A nanobody against an Arthrobacter DUF1918 protein

A tryptophan, offering both a broad aromatic face and a hydrogen-bond donor, marked the modelled binding site on the DUF1918 domain-containing protein from Arthrobacter. It lay on a strand near isoleucines and a helical leucine, in a nonpolar patch bordered by charged residues.

Target sequence: MSLLTATAITRIHDLGMLRRGDEIEAHRNREVHYSGYVEDTAPGLGIVWIRDVSDGRRAILHADEYAIWQISAD

Starting nanobody (VHH) binder: EVQLVESGGGLVQAGGSLRLSCAASGFTVSSNLMGWYRQAPGKQRVVVASIDSDGYTYYPDSVKGRFTISRDNAKNTVYLQMNSLKPEDTAVYYCAKSDDVDKNKSHWGQGTQVTVSS

Co-folded model of the target and the binder:
């Protein structure tokens, strides 16, 4: 049995919508600068913490510097 | 009650340095993400530095290498060391933290003016 899975990306303006474990990309100048899984958020300050998939390190991302996109499998 | 009081702003010539201070009360700075933000006239407020409870820091490219965030846990105070200042660094600088109960809320100081003349 074969299942078709499509990857969707959704622009996140309200970081309060993110949950720990959500996959996100941080875009700047039309380039992906970070990709990882959400560890925590501080929406009032525009912050999301991720575990970066490229090196396994924790990164602090600010939404006023990056466009935050949530990655999902539909 | 959370309070944040910034100080250390002033007028400085381009190429100069200033150190801003953020005296905090009602919480422990070392247990929180702390941030410095700035707002120039007619522009949006943007981050210039942050430091989390684990000591990880963030700087946008526009200030990286010139600005350093630090903290003194004994004084419950956060600092922003600003070197090689440029006229485009002219802004009101604010210290901020996220609310402990509702992370959609935040606490801000009154701001301190930094003016860099050419």
């Amino acid at each position: 049995m074969s299942l078709l899975t499509a990857t969707a990306i959704t622009r996140i303006h309200d970081l309060g919508m993110l949950r720990r474990g959500d996959e996100i990309e941080a875009h700047r100048n039309r380039e992906v600068h970070y990709s990882g899984y959400v560890e925590d958020t501080a929406p009032g300050l525009g912050i999301v913490w991720i575990r970066d998939v490229s090196d396994g390190r924790r990164a602090i991302l600010h939404a006023d510097e990056y466009a935050i996109w949530q990655i999902s499998a539909d | 009650e959370v309070q944040l009081v910034e100080s250390g702003g002033g007028l400085v010539q381009a190429g100069g340095s200033l150190r801003l201070s953020c005296a905090a009360s009602g919480f422990t700075v070392s247990s929180n993400l702390m941030g410095w933000y700035r707002q120039a006239p007619g522009k949006q407020r943007v981050v210039v530095a942050s430091i989390d409870s684990d000591g990880y820091t963030y700087y946008p490219d526009s200030v990286k290498g010139r600005f350093t965030i630090s903290r003194d846990n004994a004084k419950n105070t956060v600092y922003l060391q600003m070197n090689s200042l440029k006229p485009e660094d002219t802004a009101v600088y604010y210290c901020a933290k996220s609310d402990d109960v509702d992370k959609n809320k935040s606490h801000w100081g009154q701001g301190t003016q930094v003016t860099v003349s050419s």

All structures and binding effects were computed rather than measured. Residues are numbered sequentially along each chain, without an antibody numbering scheme.

At the outset, binder CDR1 and CDR2 covered the strands around target Trp49, while CDR3 and framework residues surrounded target Leu45. Each mutant was built from, and compared with, the best design so far, called the parent sequence.

Lys103Leu + Asn104Asp, in CDR3, was predicted to be a far worse binder. Binder Lys103 had formed a salt bridge with target Asp40 and a backbone hydrogen bond with Gly44, while binder Asn104 had rested on target Pro43. The mutant could not be placed reliably. Removing a positive charge and adding a negative one near an aspartate may have been costly, but neither replacement could be singled out.

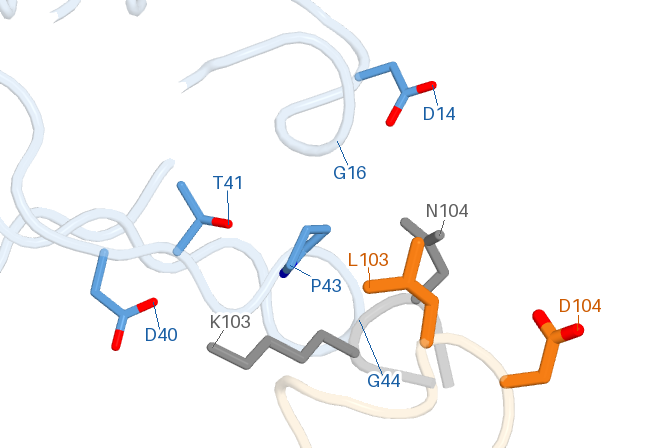
Lys103Leu + Asn104Asp near target Asp14, Asp40 and Pro43, with old side chains gray, new ones orange and target residues blue. The close-ups each come from a single predicted structure, whose polar contacts are dashed; the text goes by what most predictions agree on, which may be fewer bonds.

With Asn104Tyr, computed affinity came out ahead of the parent sequence. The larger side chain kept the contact with target Pro43, extended over Gly16 and Asp14, and hydrogen-bonded to Asp14. A ring tipped with a hydroxyl apparently suited this partly polar edge, although binder Ser106 no longer lay against target Gly44. The replacement was carried forward.

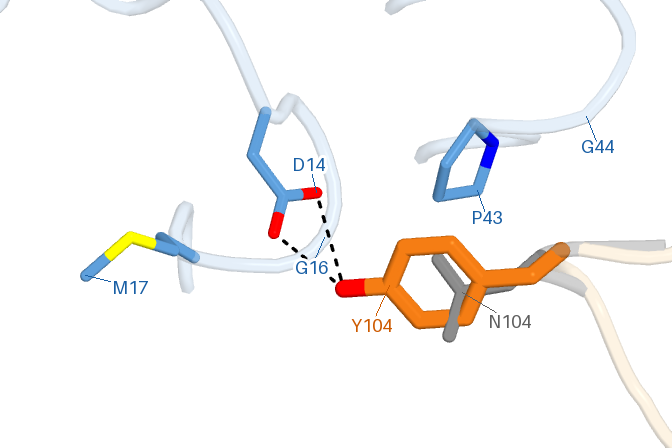
Asn104Tyr beside target Asp14, Gly16 and Pro43.

Under Tyr58His + Ser106Tyr, modelled engagement of the target waned. In CDR2, His58 stayed against target Ile60 and His62 and hydrogen-bonded to Glu65 and the Ile60 backbone. In CDR3, Tyr106 covered target Gly44 as well as Leu45, but binder Trp108 lost its contact with that leucine. The new hydrogen bonds may not have repaid the cost of shedding water, or the tyrosine may have displaced the tryptophan.

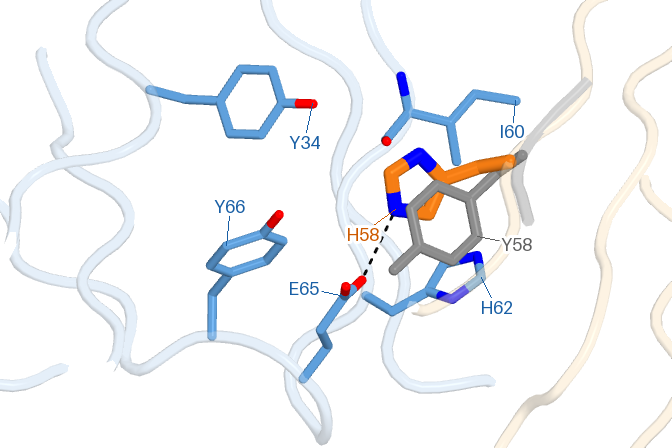
Tyr58His among target Ile60, His62 and Glu65.

Leu33Gly + Ser98Leu sent predicted binding steeply downward. Leu33 of CDR1 had touched target Ile47 and Trp49, and Ser98 of CDR3 had touched target Leu45. No dependable arrangement emerged for the mutant, so lost nonpolar cover from the glycine and crowding by the new leucine both remained conjectures.

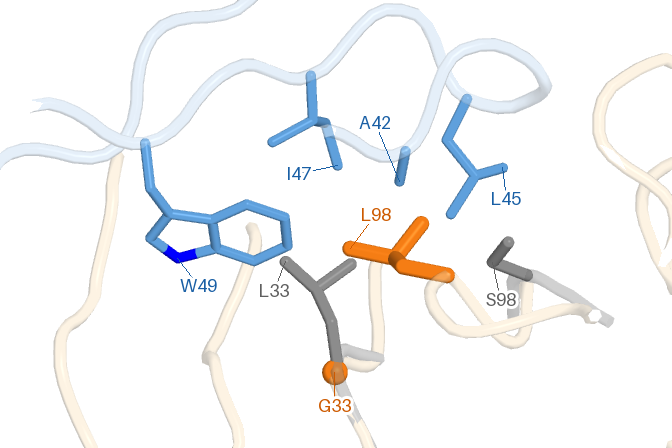
Leu33Gly + Ser98Leu, laid onto the earlier design's pose, near target Leu45, Ile47 and Trp49.

Given Tyr56Val + Tyr58Phe, the mutant was expected to surpass the parent sequence. Binder position 56, in CDR2, gave up target Arg58 but kept Ile60. Binder Phe58 retained target Ile60, His62 and Glu65 and regained Tyr66, a contact seen in the starting design. Less polar side chains plausibly suited the surface around the isoleucine, though the credit could not be divided. Both replacements were kept.

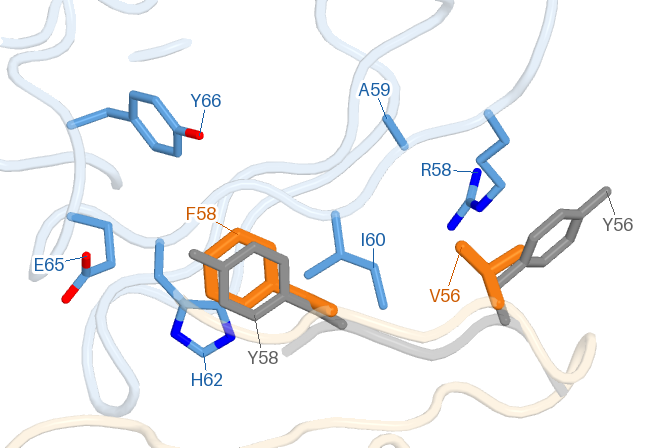
Tyr56Val + Tyr58Phe against target Arg58, Ile60, His62 and Tyr66.

For Leu33Ile, the predicted outcome was a gain of affinity. The isoleucine reached target Leu45 in addition to Ile47 and Trp49, and binder Tyr37 picked up target His62. Because the two side chains are isomers, the benefit probably came from shape, with branching nearer the backbone fitting the nonpolar patch better. Ile33 joined the parent sequence.

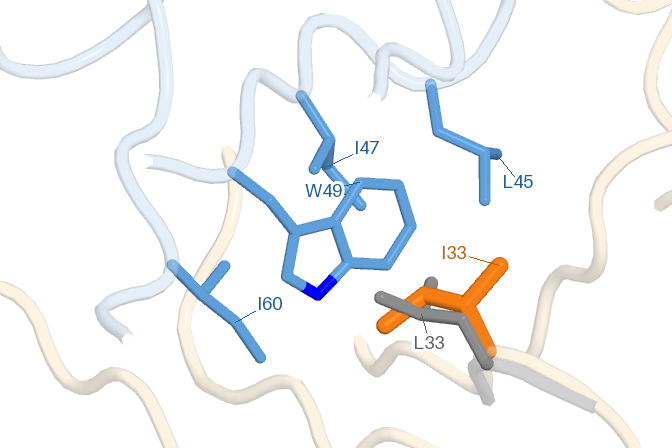
Leu33Ile facing target Leu45, Ile47 and Trp49.

Ile33Leu + Tyr104Asp was modelled as a much poorer binder. The return to leucine came with loss of the contacts just gained. Binder Asp104 also lacked the tyrosine's packing and hydrogen bond, and put a negative charge close to target Asp14. Repulsion probably compounded the cost of the reversion.

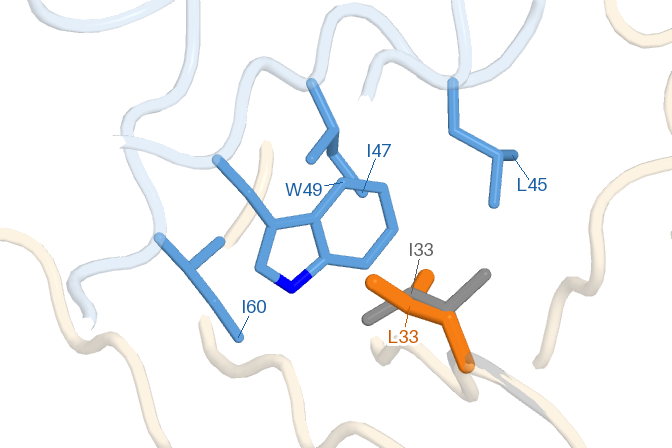
Ile33Leu near target Leu45, Ile47 and Trp49.

The computed affinity of the Ser50Tyr mutant came out far behind. This CDR2 serine had hydrogen-bonded to target His62, whereas the tyrosine lay against His62 and Ile47 without that bond. Despite some new contacts elsewhere, binder Ile33, Tyr37 and Val47 lost packing against target Leu45, His62 and Asp64, respectively, suggesting that the ring was too bulky for the space.

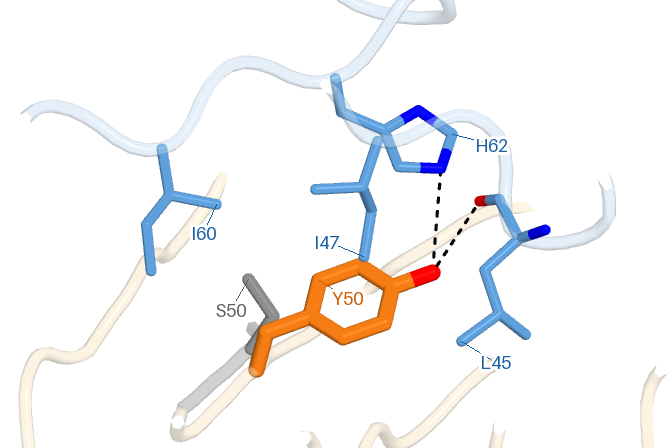
Ser50Tyr beside target Ile47 and His62.

With Asp52Ala + Tyr104Thr, predicted engagement weakened sharply. Asp52 of CDR2 had hydrogen-bonded to target Trp49, formed a salt bridge with Arg58 and touched Ile60; alanine kept only the Ile60 contact. Binder Thr104 merely grazed target Pro43 and Gly44 and no longer reached Asp14. Either loss could have mattered, and a new salt bridge from binder Asp54 to target Arg58 evidently did not compensate.

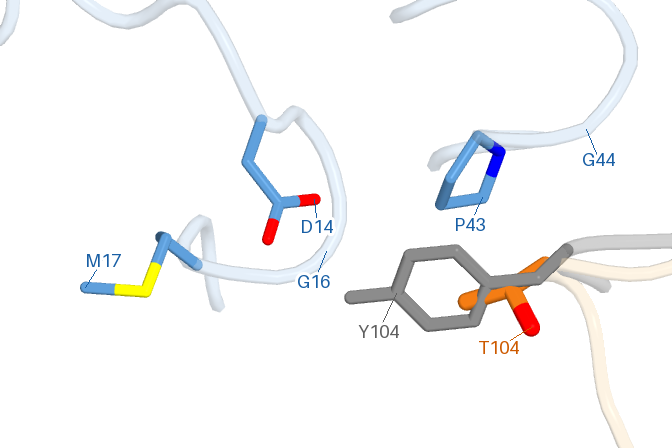
Tyr104Thr near target Asp14, Pro43 and Gly44.

Ser106Ala moved predicted binding in neither direction appreciably, and the parent sequence was retained. Both side chains touched target Leu45, which suggested that this CDR3 hydroxyl was dispensable.

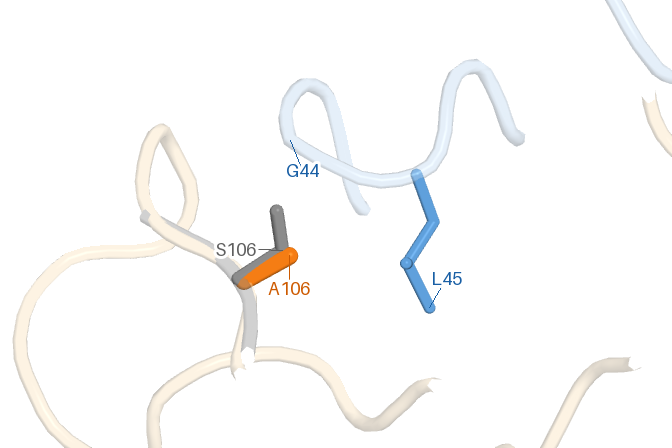
Ser106Ala alongside target Gly44 and Leu45.

Given Ser98Lys, the mutant was expected roughly to equal the parent sequence. The longer side chain met target Ala42 instead of Leu45, and binder Lys103 gained contacts with target Thr41 and Pro43. The rearrangement brought no evident net benefit, and the replacement was not adopted.

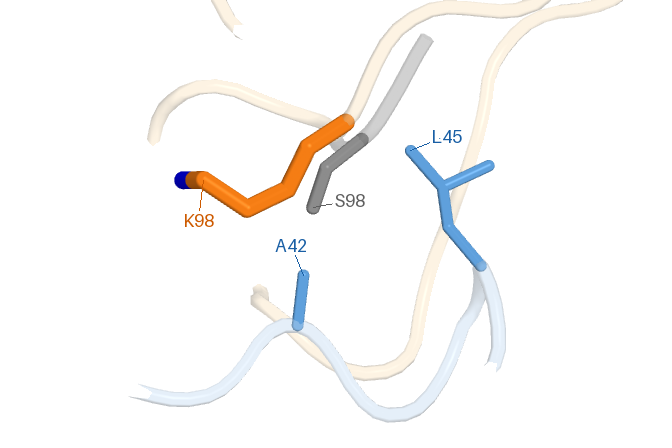
Ser98Lys near target Ala42 and Leu45.

For Asp102Asn, the prediction was essentially no change in affinity. Neither residue made lasting contact with the target, so this CDR3 charge seemed to matter little. The aspartate stayed.

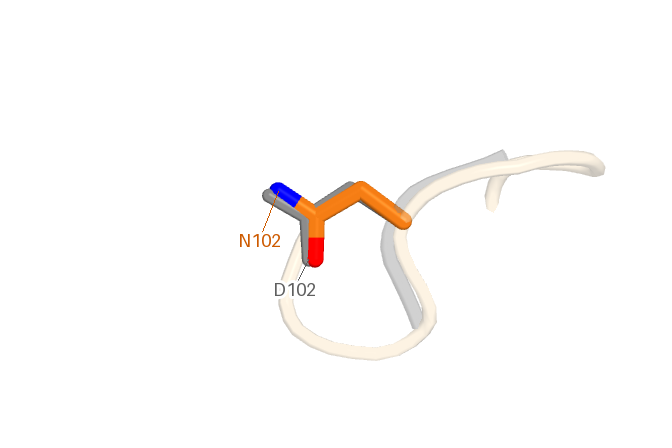
Asp102Asn, with no target residue close enough to be drawn.

Asp52Glu was predicted to bind far less well. The glutamate kept the hydrogen bond to target Trp49, the salt bridge to Arg58 and the packing on Trp49 and Ile60, so its own contacts did not explain the result. Binder Ile33 and Tyr37, however, parted from target Leu45 and His62, respectively. Accommodating an extra methylene group may have shifted the binder.

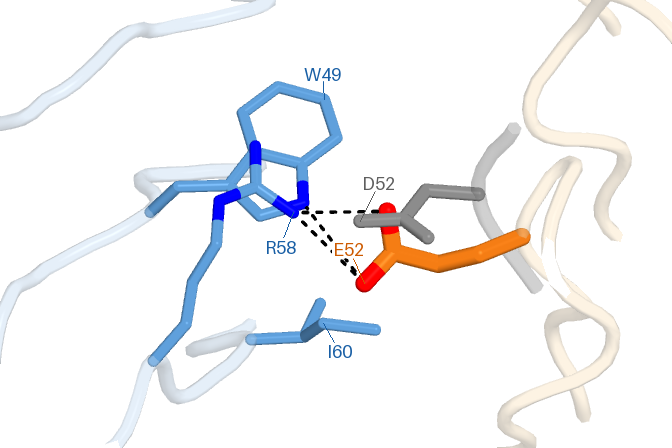
Asp52Glu among target Trp49, Arg58 and Ile60.

With Val101Ala, modelled affinity came out about even, and the parent sequence stood. Neither side chain at this CDR3 position engaged the target steadily, consistent with a place outside the working interface.

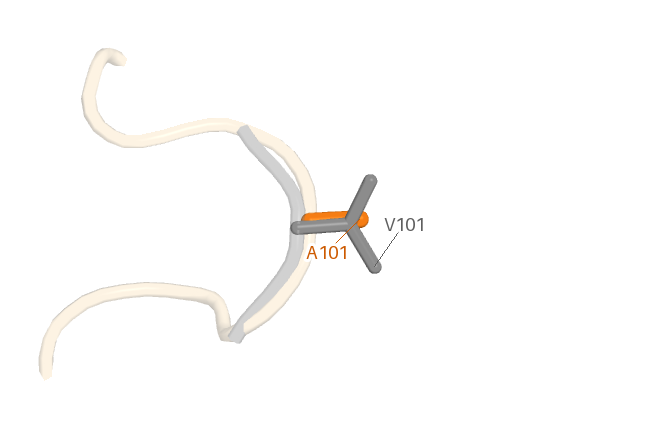
Val101Ala, with no target residue within drawing distance.

Under Phe58Leu, computed engagement fell markedly. The ring had spanned target Ile60, His62, Glu65 and Tyr66, but leucine reached only Ile60. Binder Ile33 also lost target Leu45 and Ile47. Nonpolar character alone seemed insufficient without the breadth of a flat ring.

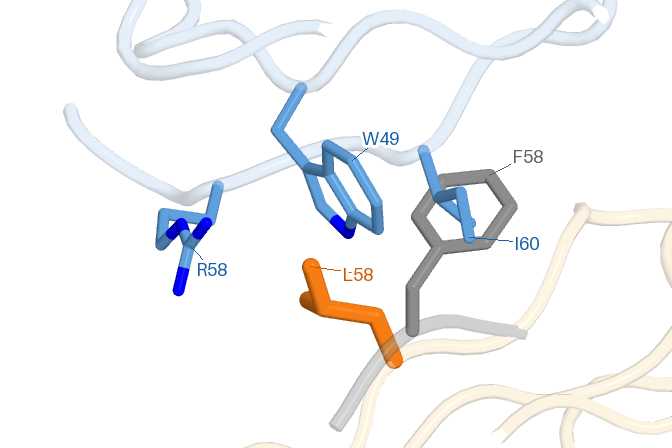
Phe58Leu, with the old binder laid onto the new pose, and target Trp49, Arg58 and Ile60.

Phe58Trp drove predicted binding strongly downward. The indole lay on target Ile60, His62 and Glu65 and hydrogen-bonded to the Ile60 backbone, but missed Tyr66. Binder Ile33 lost target Leu45, and binder Tyr37 lost target His62. The larger ring probably fitted poorly; as in the histidine-containing mutant, extra hydrogen bonding here did not ensure an improvement.

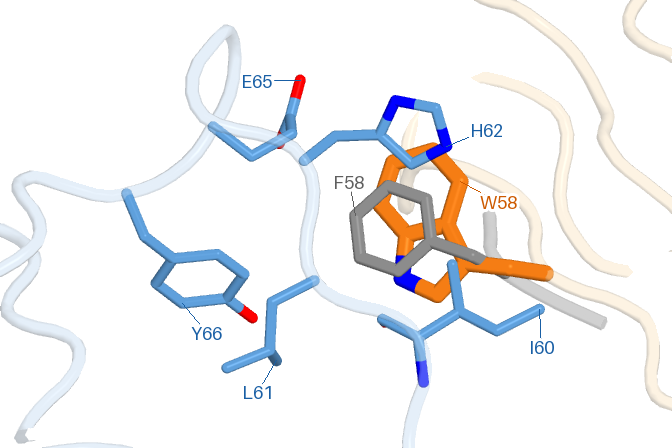
Phe58Trp against target Ile60, His62, Glu65 and Tyr66.

The best design overall carried Leu33Ile + Tyr56Val + Tyr58Phe + Asn104Tyr. It was predicted to bind far better than the starting nanobody, through a confidently modelled interface.

Final sequence: EVQLVESGGGLVQAGGSLRLSCAASGFTVSSNIMGWYRQAPGKQRVVVASIDSDGVTFYPDSVKGRFTISRDNAKNTVYLQMNSLKPEDTAVYYCAKSDDVDKYKSHWGQGTQVTVSS

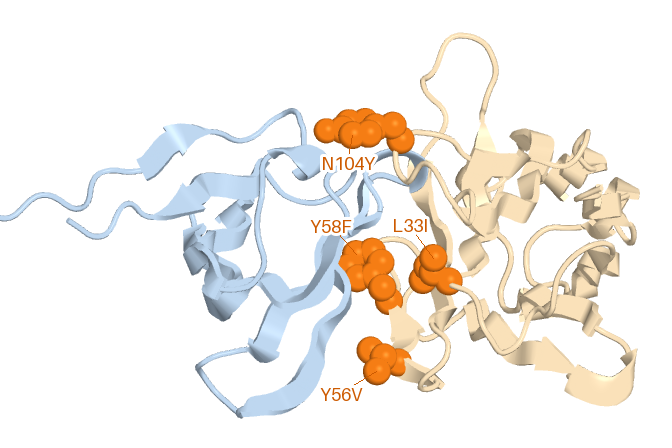
The whole final complex, with the target pale blue, the binder pale orange and side chains that differ from the start as orange spheres.

The predictions favored a closely fitted nonpolar core: isoleucine at binder position 33 against target Leu45, Ile47 and Trp49, and phenylalanine at binder position 58, introduced together with valine at 56, over target Ile60 and its neighbors. Among polar contacts, they favored a small serine at binder position 50 for target His62, a short aspartate at 52 for target Trp49 and Arg58, and a tyrosine at 104 reaching target Asp14. Binder Lys103 paired with target Asp40, and framework Tyr37 and Trp108 flanked target Leu45, though none was tested alone. The single replacements at binder positions 98, 101, 102 and 106 made little difference. The predictions argued against bulk at 50, a longer acid at 52, either a non-aromatic or a larger side chain at 58 and, on the evidence of paired replacements, a negative charge facing target Asp14.